The nanobody in this study covers a mostly helical face of a toxin from Gammaproteobacteria. Aromatic and leucine side chains lie among charged ones here, most of them acidic, and two strand residues complete the patch. All structures and binding effects described below, however believable, come from computation rather than measurement.

The target sequence is: MSEYRLSEAAEQDLRDMYEFGFREFGELQADQFYNKLFDRIELMIDSPMLGKAADEIYPGLRRFEFTPYVVFYQIKDYGIYVLRLLRQSQIVKARHFETSLESDS

The starting nanobody is: QVQLVESGGGLVQAGGSLRLSCAASGIISRIDKMGWYRQAPGKERELVAGILSKFGYKYYADSVKGRFTISRDNAKNTVYLQMNSLKPEDTAVYYCAADVRRRGGKTYWGQGTQVTVSS

The predicted pose of the binder on its target:
């Protein structure tokens, strides 16, 4: 049983991404980018080790590039938990993820 | 393999309201977003409003912001367009569309419902 789950922060990040794409490039470009991103997320469910470890930022954190964004996630028993979608240009700190942690054991 | 059925069109006076409905059936589990588009005689089809199924994010053409509201009833797989403060320039055939998540994507269209706004 492989699935992905999104933190509330990741959901907001994705809405912000779509809004930016829609306003800057229109519906077609926003849809294409959105669809490609979710195709990549579904690939990561099956092969979660394809991303890179990011333990130096936060213990257990992993990431994969999706230009101009980076997707941050953790590997879970059910698949992956996506914590944030942040721009590659951002300075990323541990506090970006502290409120996104899944509350399970 | 997705079927879309629009309803709720009709004739209304300027300033009036209509609610359009679009019921989706068939293989609907992969529907990524739904939206409303319109086409007036002699014009190209244009976006009116869209909604991302997963996040509930809604977006509108500038010409309808503040007057139209898109919403979704997930239990019925139905998308609504509440149209308020209607103007004669809103007169068009309104089409429902659904995008299915696939490589390259595929859009399914309804047959359209006529909205006519008289002055």
């Amino acid at each position: 049983m492989s699935e992905y789950r999104l933190s509330e922060a990741a959901e907001q990040d994705l809405r912000d991404m779509y809004e930016f794409g829609f306003r800057e490039f229109g519906e077609l470009q926003a849809d294409q980018f959105y669809n490609k991103l979710f195709d990549r997320i579904e690939l990561m469910i099956d092969s979660p080790m394809l991303g890179k470890a990011a333990d130096e930022i936060y213990p257990g954190l992993r990431r994969f590039e999706f230009t101009p964004y980076v997707v941050f996630y953790q590997i879970k028993d059910y698949g992956i938990y996506v914590l944030r979608l942040l721009r590659q240009s951002q300075i990323v700190k541990a506090r970006h993820f502290e409120t996104s942690l899944e509350s399970d054991s | 393999q997705v079927q879309l059925v629009e309803s709720g069109g009709g004739l209304v006076q300027a300033g009036g309201s209509l609610r359009l409905s679009c019921a989706a059936s068939g293989i609907i589990s992969r529907i990524d977003k739904m939206g409303w588009y319109r086409q007036a005689p002699g014009k190209e089809r244009e976006l009116v409003a869209g909604i991302l199924s997963k996040f509930g994010y809604k977006y509108y053409a500038d010409s309808v912001k503040g007057r139209f509201t898109i919403s979704r009833d997930n239990a019925k797989n139905t998308v609504y367009l509440q149209m308020n403060s209607l103007k004669p320039e809103d007169t068009a055939v309104y089409y429902c569309a659904a995008d299915v998540r696939r490589r390259g994507g595929k859009t399914y269209w309804g047959q359209g419902t006529q909205v006519t706004v008289s002055s």

Residues are numbered sequentially along each chain, not by an antibody scheme. Each step is compared with the parent sequence, meaning the best design up to that point.

## Step 1: positions 28 and 57

What happens when the binder's isoleucine 28 goes to threonine and tyrosine 57 to phenylalanine? Predicted binding is weaker, and the variant has no reliable pose. In the parent, Ile28 in CDR1 makes no lasting contact, while Tyr57 in CDR2 rests against the target's Arg15, Tyr18 and Glu19. Losing its hydroxyl beside these polar groups may matter, but the two replacements cannot be separated.

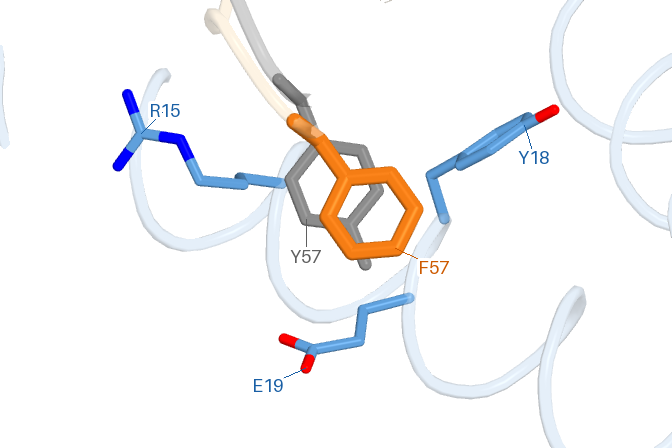
Tyrosine 57 to phenylalanine near the target's Arg15, Tyr18 and Glu19, with the old side chain in gray, the new one in orange and target residues in blue. Here and below, any dashes link polar atoms that lie close in one sampled model; the text goes by what most predictions agree on, which may be fewer bonds.

## Step 2: positions 32 and 101

How does the binder fare with aspartate 32 to tyrosine and arginine 101 to tryptophan? Computed binding goes down, with no trustworthy placement on the target. Asp32 in CDR1 only grazes the target's Tyr34 and Asn35. Arg101 in CDR3 lies against the target's Phe38 and forms a salt bridge with Glu42. Tryptophan cannot supply that charge, though either replacement could be responsible.

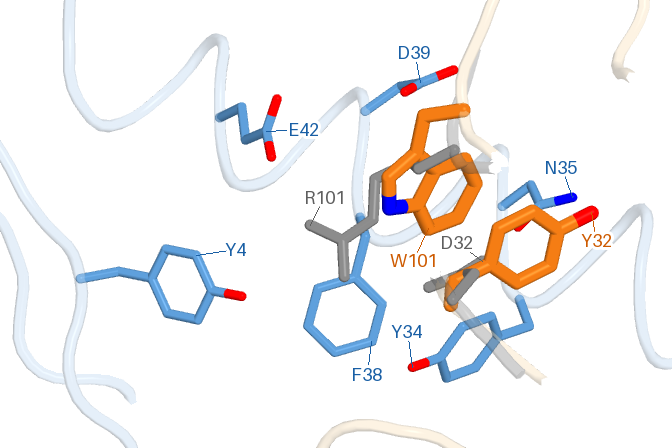
Arginine 101 to tryptophan and aspartate 32 to tyrosine, overlaid on the parent's pose near the target's Tyr34, Asn35, Phe38 and Glu42.

## Step 3: positions 52, 55 and 101

What about leucine 52 to arginine, phenylalanine 55 to threonine and arginine 101 to leucine? Together they are expected to reduce affinity sharply, and the docking becomes uncertain. In the parent's CDR2, Leu52 touches the target's Tyr18, and Phe55 reaches its Leu6, Glu11, Leu14, Arg15, Tyr34 and Phe38. Making both positions polar plausibly spoils this packing, and the salt bridge from Arg101 is given up too.

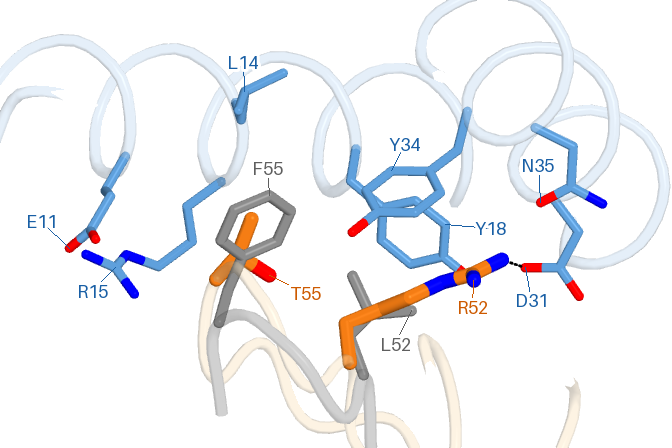
Phenylalanine 55 to threonine and leucine 52 to arginine, with the target's Glu11, Leu14, Arg15, Tyr18 and Tyr34.

## Step 4: positions 33 and 59

What follows from lysine 33 to arginine and tyrosine 59 to tryptophan? The variant is a much poorer predicted binder, with no dependable pose. Lys33 in CDR1 pairs with the target's Glu27 and Asp31. Tyr59 in CDR2 sits against the target's Tyr18, Phe22 and Glu27, hydrogen bonding to Tyr18 and Glu27. Both replacements keep the general chemistry but add bulk, so crowding is a possible cause.

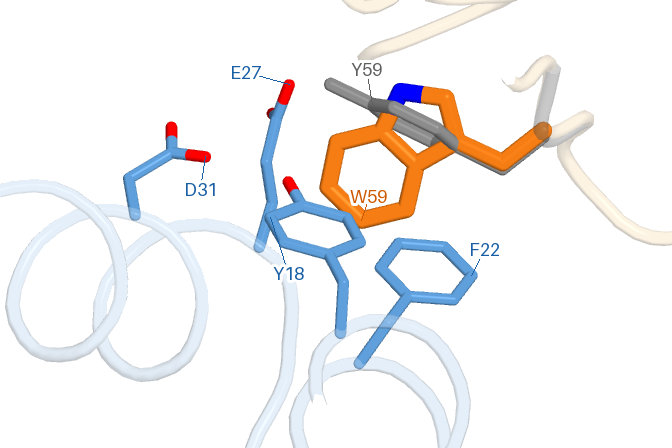
Tyrosine 59 to tryptophan, superimposed on the parent's pose among the target's Tyr18, Phe22, Glu27 and Asp31.

## Step 5: positions 32 and 54

What is the effect of aspartate 32 to tryptophan with lysine 54 to leucine? Predicted binding is much stronger, and this becomes the parent sequence. Where Asp32 hardly reached the target, Trp32 lies against its Tyr18, Asp31 and Tyr34. In CDR2, Leu54 loses lysine's hydrogen bond to the target's Tyr4 and just brushes Glu11. The binder's Arg101 also gains a hydrogen bond to the target's Asn35 and a salt bridge with Asp39.

Trading a negative charge for a broad ring seems well suited to an acidic, aromatic surface, although the credit belongs to the pair.

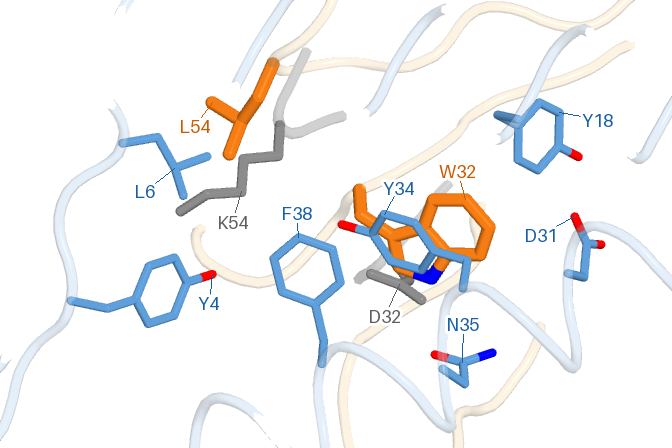
Aspartate 32 to tryptophan and lysine 54 to leucine, with the target's Tyr4, Leu6, Tyr18, Asp31 and Tyr34.

## Step 6: positions 30, 59 and 101

How does the new parent respond to arginine 30 to threonine, tyrosine 59 to leucine and arginine 101 to isoleucine? Computed binding goes down steeply, and no convincing pose emerges. In the parent, Arg30 in CDR1 pairs with the target's Glu42, and Arg101 with both Asp39 and Glu42. The variant removes both charges along with the ring that meets the target's Tyr18 and Phe22, and any of these losses could contribute.

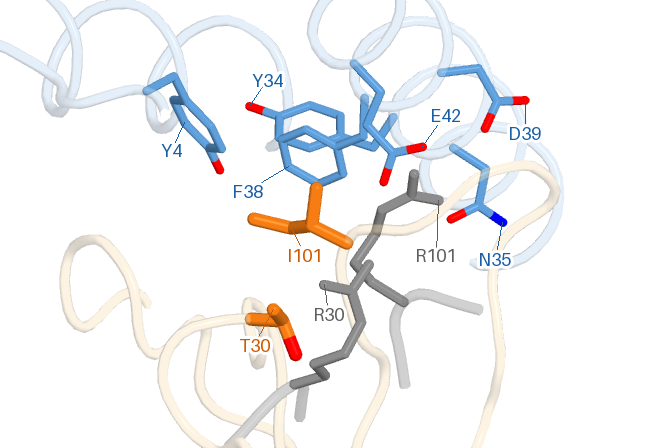
Arginine 101 to isoleucine and arginine 30 to threonine near the target's Asn35, Phe38, Asp39 and Glu42.

## Step 7: positions 33, 55 and 59

What comes of lysine 33 to asparagine, phenylalanine 55 to tyrosine and tyrosine 59 to leucine? Predicted binding is greatly reduced, and the binder's position is unresolved. Asparagine cannot reproduce the salt bridges from Lys33 to the target's Glu27 and Asp31. Tyr55 adds a hydroxyl where phenylalanine meets the target's Leu14 and Tyr34, and position 59 again loses its ring. Their separate costs are unknown.

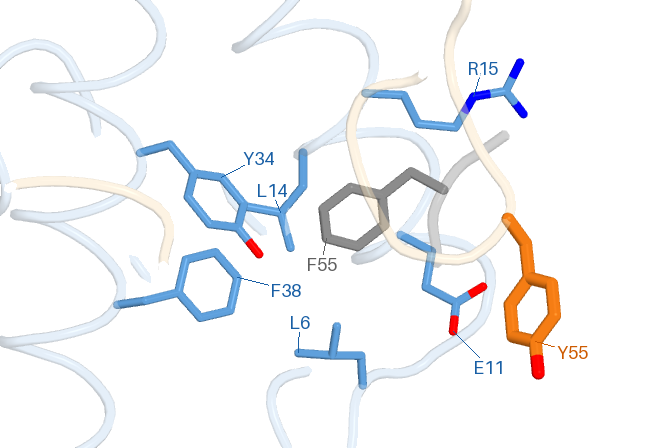
Phenylalanine 55 to tyrosine, placed on the parent's pose beside the target's Glu11, Leu14, Arg15 and Tyr34.

## Step 8: position 52

What does leucine 52 to aspartate do alone? It is expected to reduce affinity severely, leaving no credible pose. The binder's Leu52 lies against the target's Tyr18. Aspartate probably suffers because it offers little nonpolar surface, is costly to bury and brings negative charge to an already acidic face.

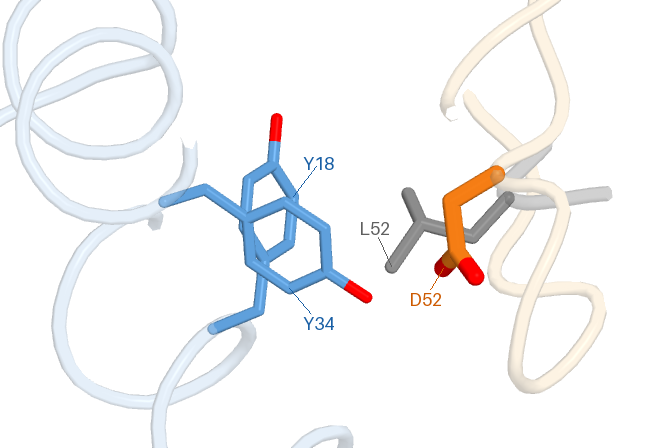
Leucine 52 to aspartate beside the target's Tyr18 and Tyr34.

## Step 9: positions 30, 54 and 101

Where do arginine 30 to glutamine, leucine 54 to tyrosine and arginine 101 to histidine lead? Predicted binding is weaker. Tyr54 makes fuller contact with the target's Glu11 than leucine does, but Gln30 loses the salt bridge to Glu42. Of arginine's partners on the target, His101 keeps Phe38 and loses Tyr34, Asn35, Asp39 and Glu42. These losses may outweigh the added packing.

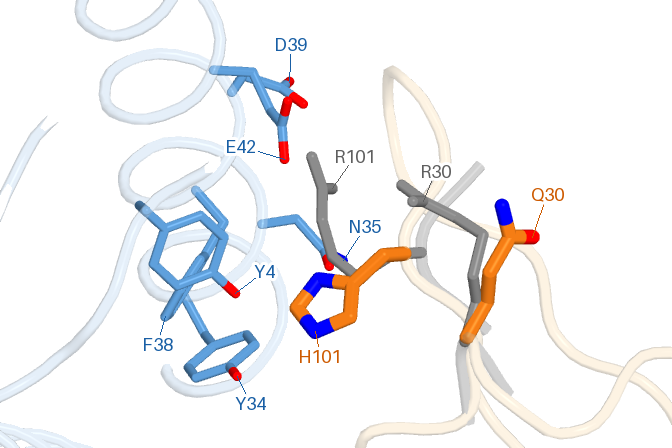
Arginine 101 to histidine and arginine 30 to glutamine, with the target's Tyr34, Asn35, Phe38, Asp39 and Glu42.

## Step 10: position 99

Does aspartate 99 to asparagine make a difference? Predicted binding is essentially unchanged, so the parent stays. Asp99 in CDR3 sits near the target's Asp31, and neutral asparagine removes that like-charge pairing while making only slight contact. Meanwhile, the binder's Arg101 trades its bonds to the target's Asn35 and Asp39 for one to Tyr4, and Phe55 loses a backbone hydrogen bond to the target's Arg15. The effects may cancel.

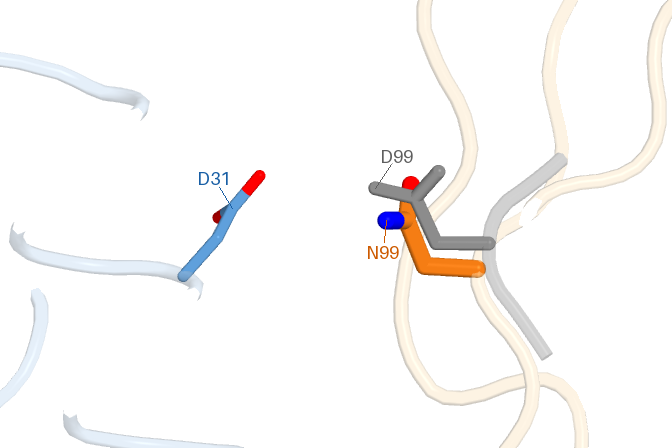
Aspartate 99 to asparagine next to the target's Asp31.

## Step 11: positions 56, 57 and 105

What results from glycine 56 to serine, tyrosine 57 to arginine and glycine 105 to proline? Computed binding goes down a long way. Arg57 forms a salt bridge with the target's Glu19 and touches Phe22, but gives up tyrosine's packing on Arg15 and Tyr18. Ser56 makes no stable contact, and Pro105 in CDR3 only skims the target's Asn35 and Asp39.

Despite small gains elsewhere, the framework residues lose packing: Tyr37 against the target's Glu27, and Leu47 against its Phe22 and Glu27. Replacing two flexible glycines may also strain the loops.

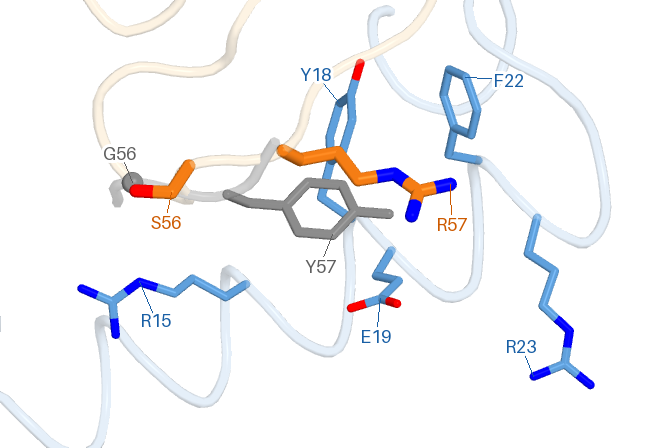
Tyrosine 57 to arginine and glycine 56 to serine near the target's Arg15, Tyr18, Glu19 and Phe22.

## Step 12: position 55

How does phenylalanine 55 to valine fare alone? Predicted binding is improved, and the replacement is carried forward. Val55 still meets the target's Glu11, Leu14 and Arg15 and keeps the backbone hydrogen bond to Arg15, but no longer reaches Tyr34. The binder's Leu52 picks up that tyrosine, Leu54 gains the target's Leu6, and Trp32 exchanges the target's Tyr18 for Asn35. The smaller side chain appears to let its neighbors settle in.

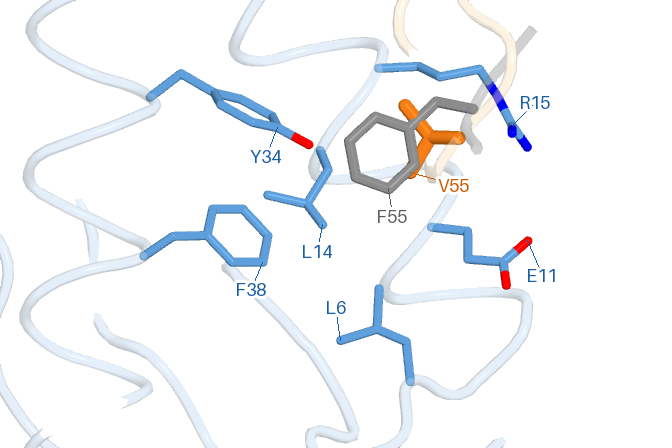
Phenylalanine 55 to valine among the target's Leu6, Glu11, Leu14, Arg15 and Tyr34.

## Step 13: positions 52, 55 and 57

What happens with leucine 52 to valine, valine 55 to isoleucine and tyrosine 57 to phenylalanine? This is a far poorer predicted binder. Val52 and Phe57 keep the same target partners, Ile55 loses only the target's Glu11, and Trp32 regains its Tyr18. Such small contact changes do not explain so large a drop.

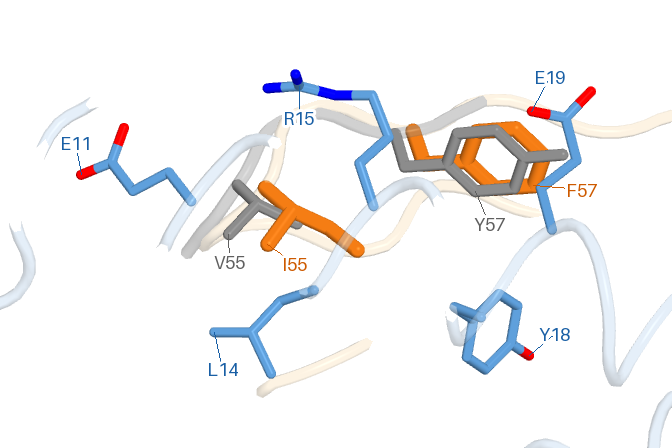
Valine 55 to isoleucine and tyrosine 57 to phenylalanine, with the target's Glu11, Leu14, Arg15, Tyr18 and Glu19.

## Step 14: positions 33 and 54

What about lysine 33 to serine with leucine 54 to glutamine? Predicted binding is much weaker, and the pose is no longer reliable. Serine lacks the reach and charge to pair with the target's Glu27 and Asp31. Glutamine puts a polar amide where Leu54 now rests on the target's Leu6 and Phe38. Either mismatch could account for the result.

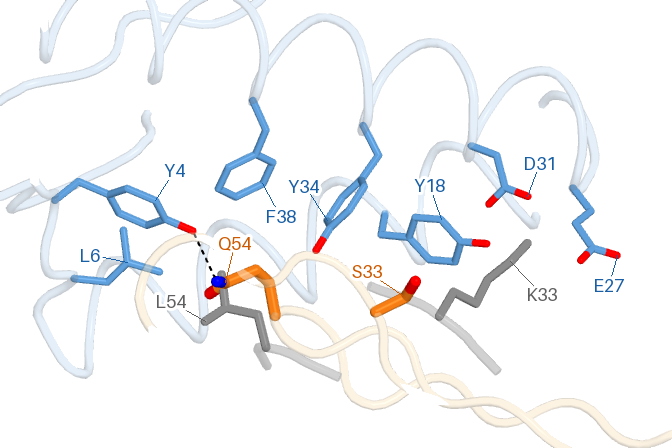
Leucine 54 to glutamine and lysine 33 to serine, with the target's Leu6, Glu27, Asp31 and Phe38.

## Step 15: positions 53, 57 and 59

What is the effect of serine 53 to isoleucine, tyrosine 57 to histidine and tyrosine 59 to phenylalanine? The combination is expected to enhance affinity and becomes the parent sequence. His57 keeps the packing on the target's Arg15, Tyr18 and Glu19 and adds a hydrogen bond to Glu19. Phe59 stays against the target's Tyr18 and Phe22, losing both hydrogen bonds and the Glu27 contact.

Position 53 in CDR2 makes no persistent contact before or after, while the binder's Lys33 gains packing on the target's Asp31. The histidine's new bond may help, but no replacement is tested alone.

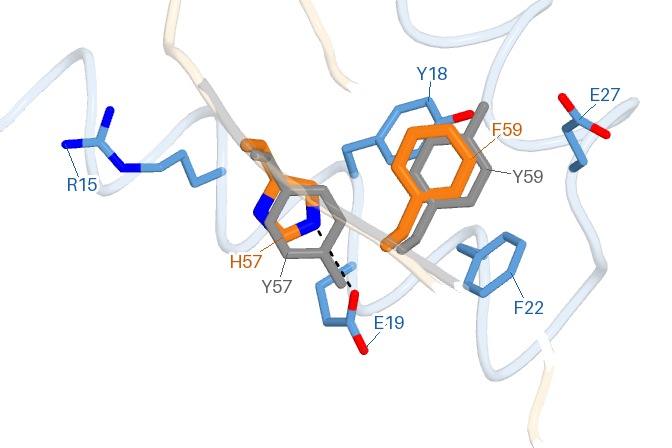
Tyrosine 59 to phenylalanine and tyrosine 57 to histidine along the target's Arg15, Tyr18, Glu19, Phe22 and Glu27.

## Step 16: position 101

What does arginine 101 to lysine do? Computed binding stays about level, and arginine is retained. Arg101 hydrogen bonds to the target's Asn35, lies on Phe38 and pairs with Asp39 and Glu42, whereas Lys101 holds no contact steadily. New links from the binder's Tyr60 and Asp62 to the target's Arg23 may compensate. Arginine's particular contacts thus seem dispensable, at least when the positive charge remains.

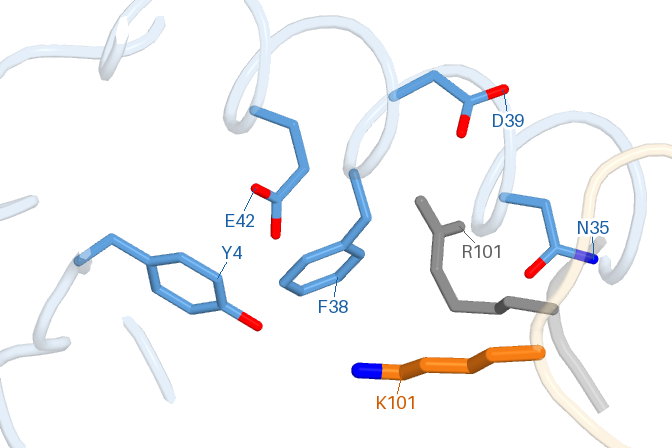
Arginine 101 to lysine near the target's Asn35, Phe38, Asp39 and Glu42.

## What this target wants

The best design comes from step 15 and includes the replacements from steps 5 and 12. Its predicted binding is much stronger than the starting nanobody's, and its interface is modelled with confidence.

Its sequence is: QVQLVESGGGLVQAGGSLRLSCAASGIISRIWKMGWYRQAPGKERELVAGILILVGHKFYADSVKGRFTISRDNAKNTVYLQMNSLKPEDTAVYYCAADVRRRGGKTYWGQGTQVTVSS

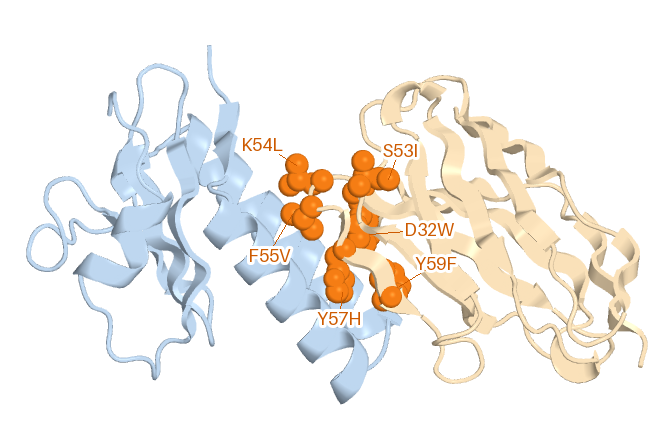
The whole final complex, with the target in pale blue, the binder in pale orange and side chains that differ from the start as orange spheres.

The predictions favor a nonpolar core built from the binder's CDR1 and CDR2. Trp32 covers the target's Asp31, Tyr34 and Asn35, Leu52 meets its Tyr18 and Tyr34, and Leu54 lies on its Tyr4, Leu6 and Phe38. At position 55, compact valine is preferred to phenylalanine against the target's Leu14 and Arg15. A ring that can hydrogen bond seems to suit position 57, beside the target's Glu19, while a phenyl ring suffices at 59. Framework Tyr37 and Leu47 add contacts around the target's Glu27 and Phe22.

The predictions also favor positive charge facing the target's acidic residues: lysine at binder position 33, and arginine or lysine at 101. They argue against aspartate at 52 and, less directly, against removing those positive charges, putting polar side chains at 54 or 55, or using leucine or tryptophan at 59. These latter cautions rest on combined replacements, so each position's share remains uncertain.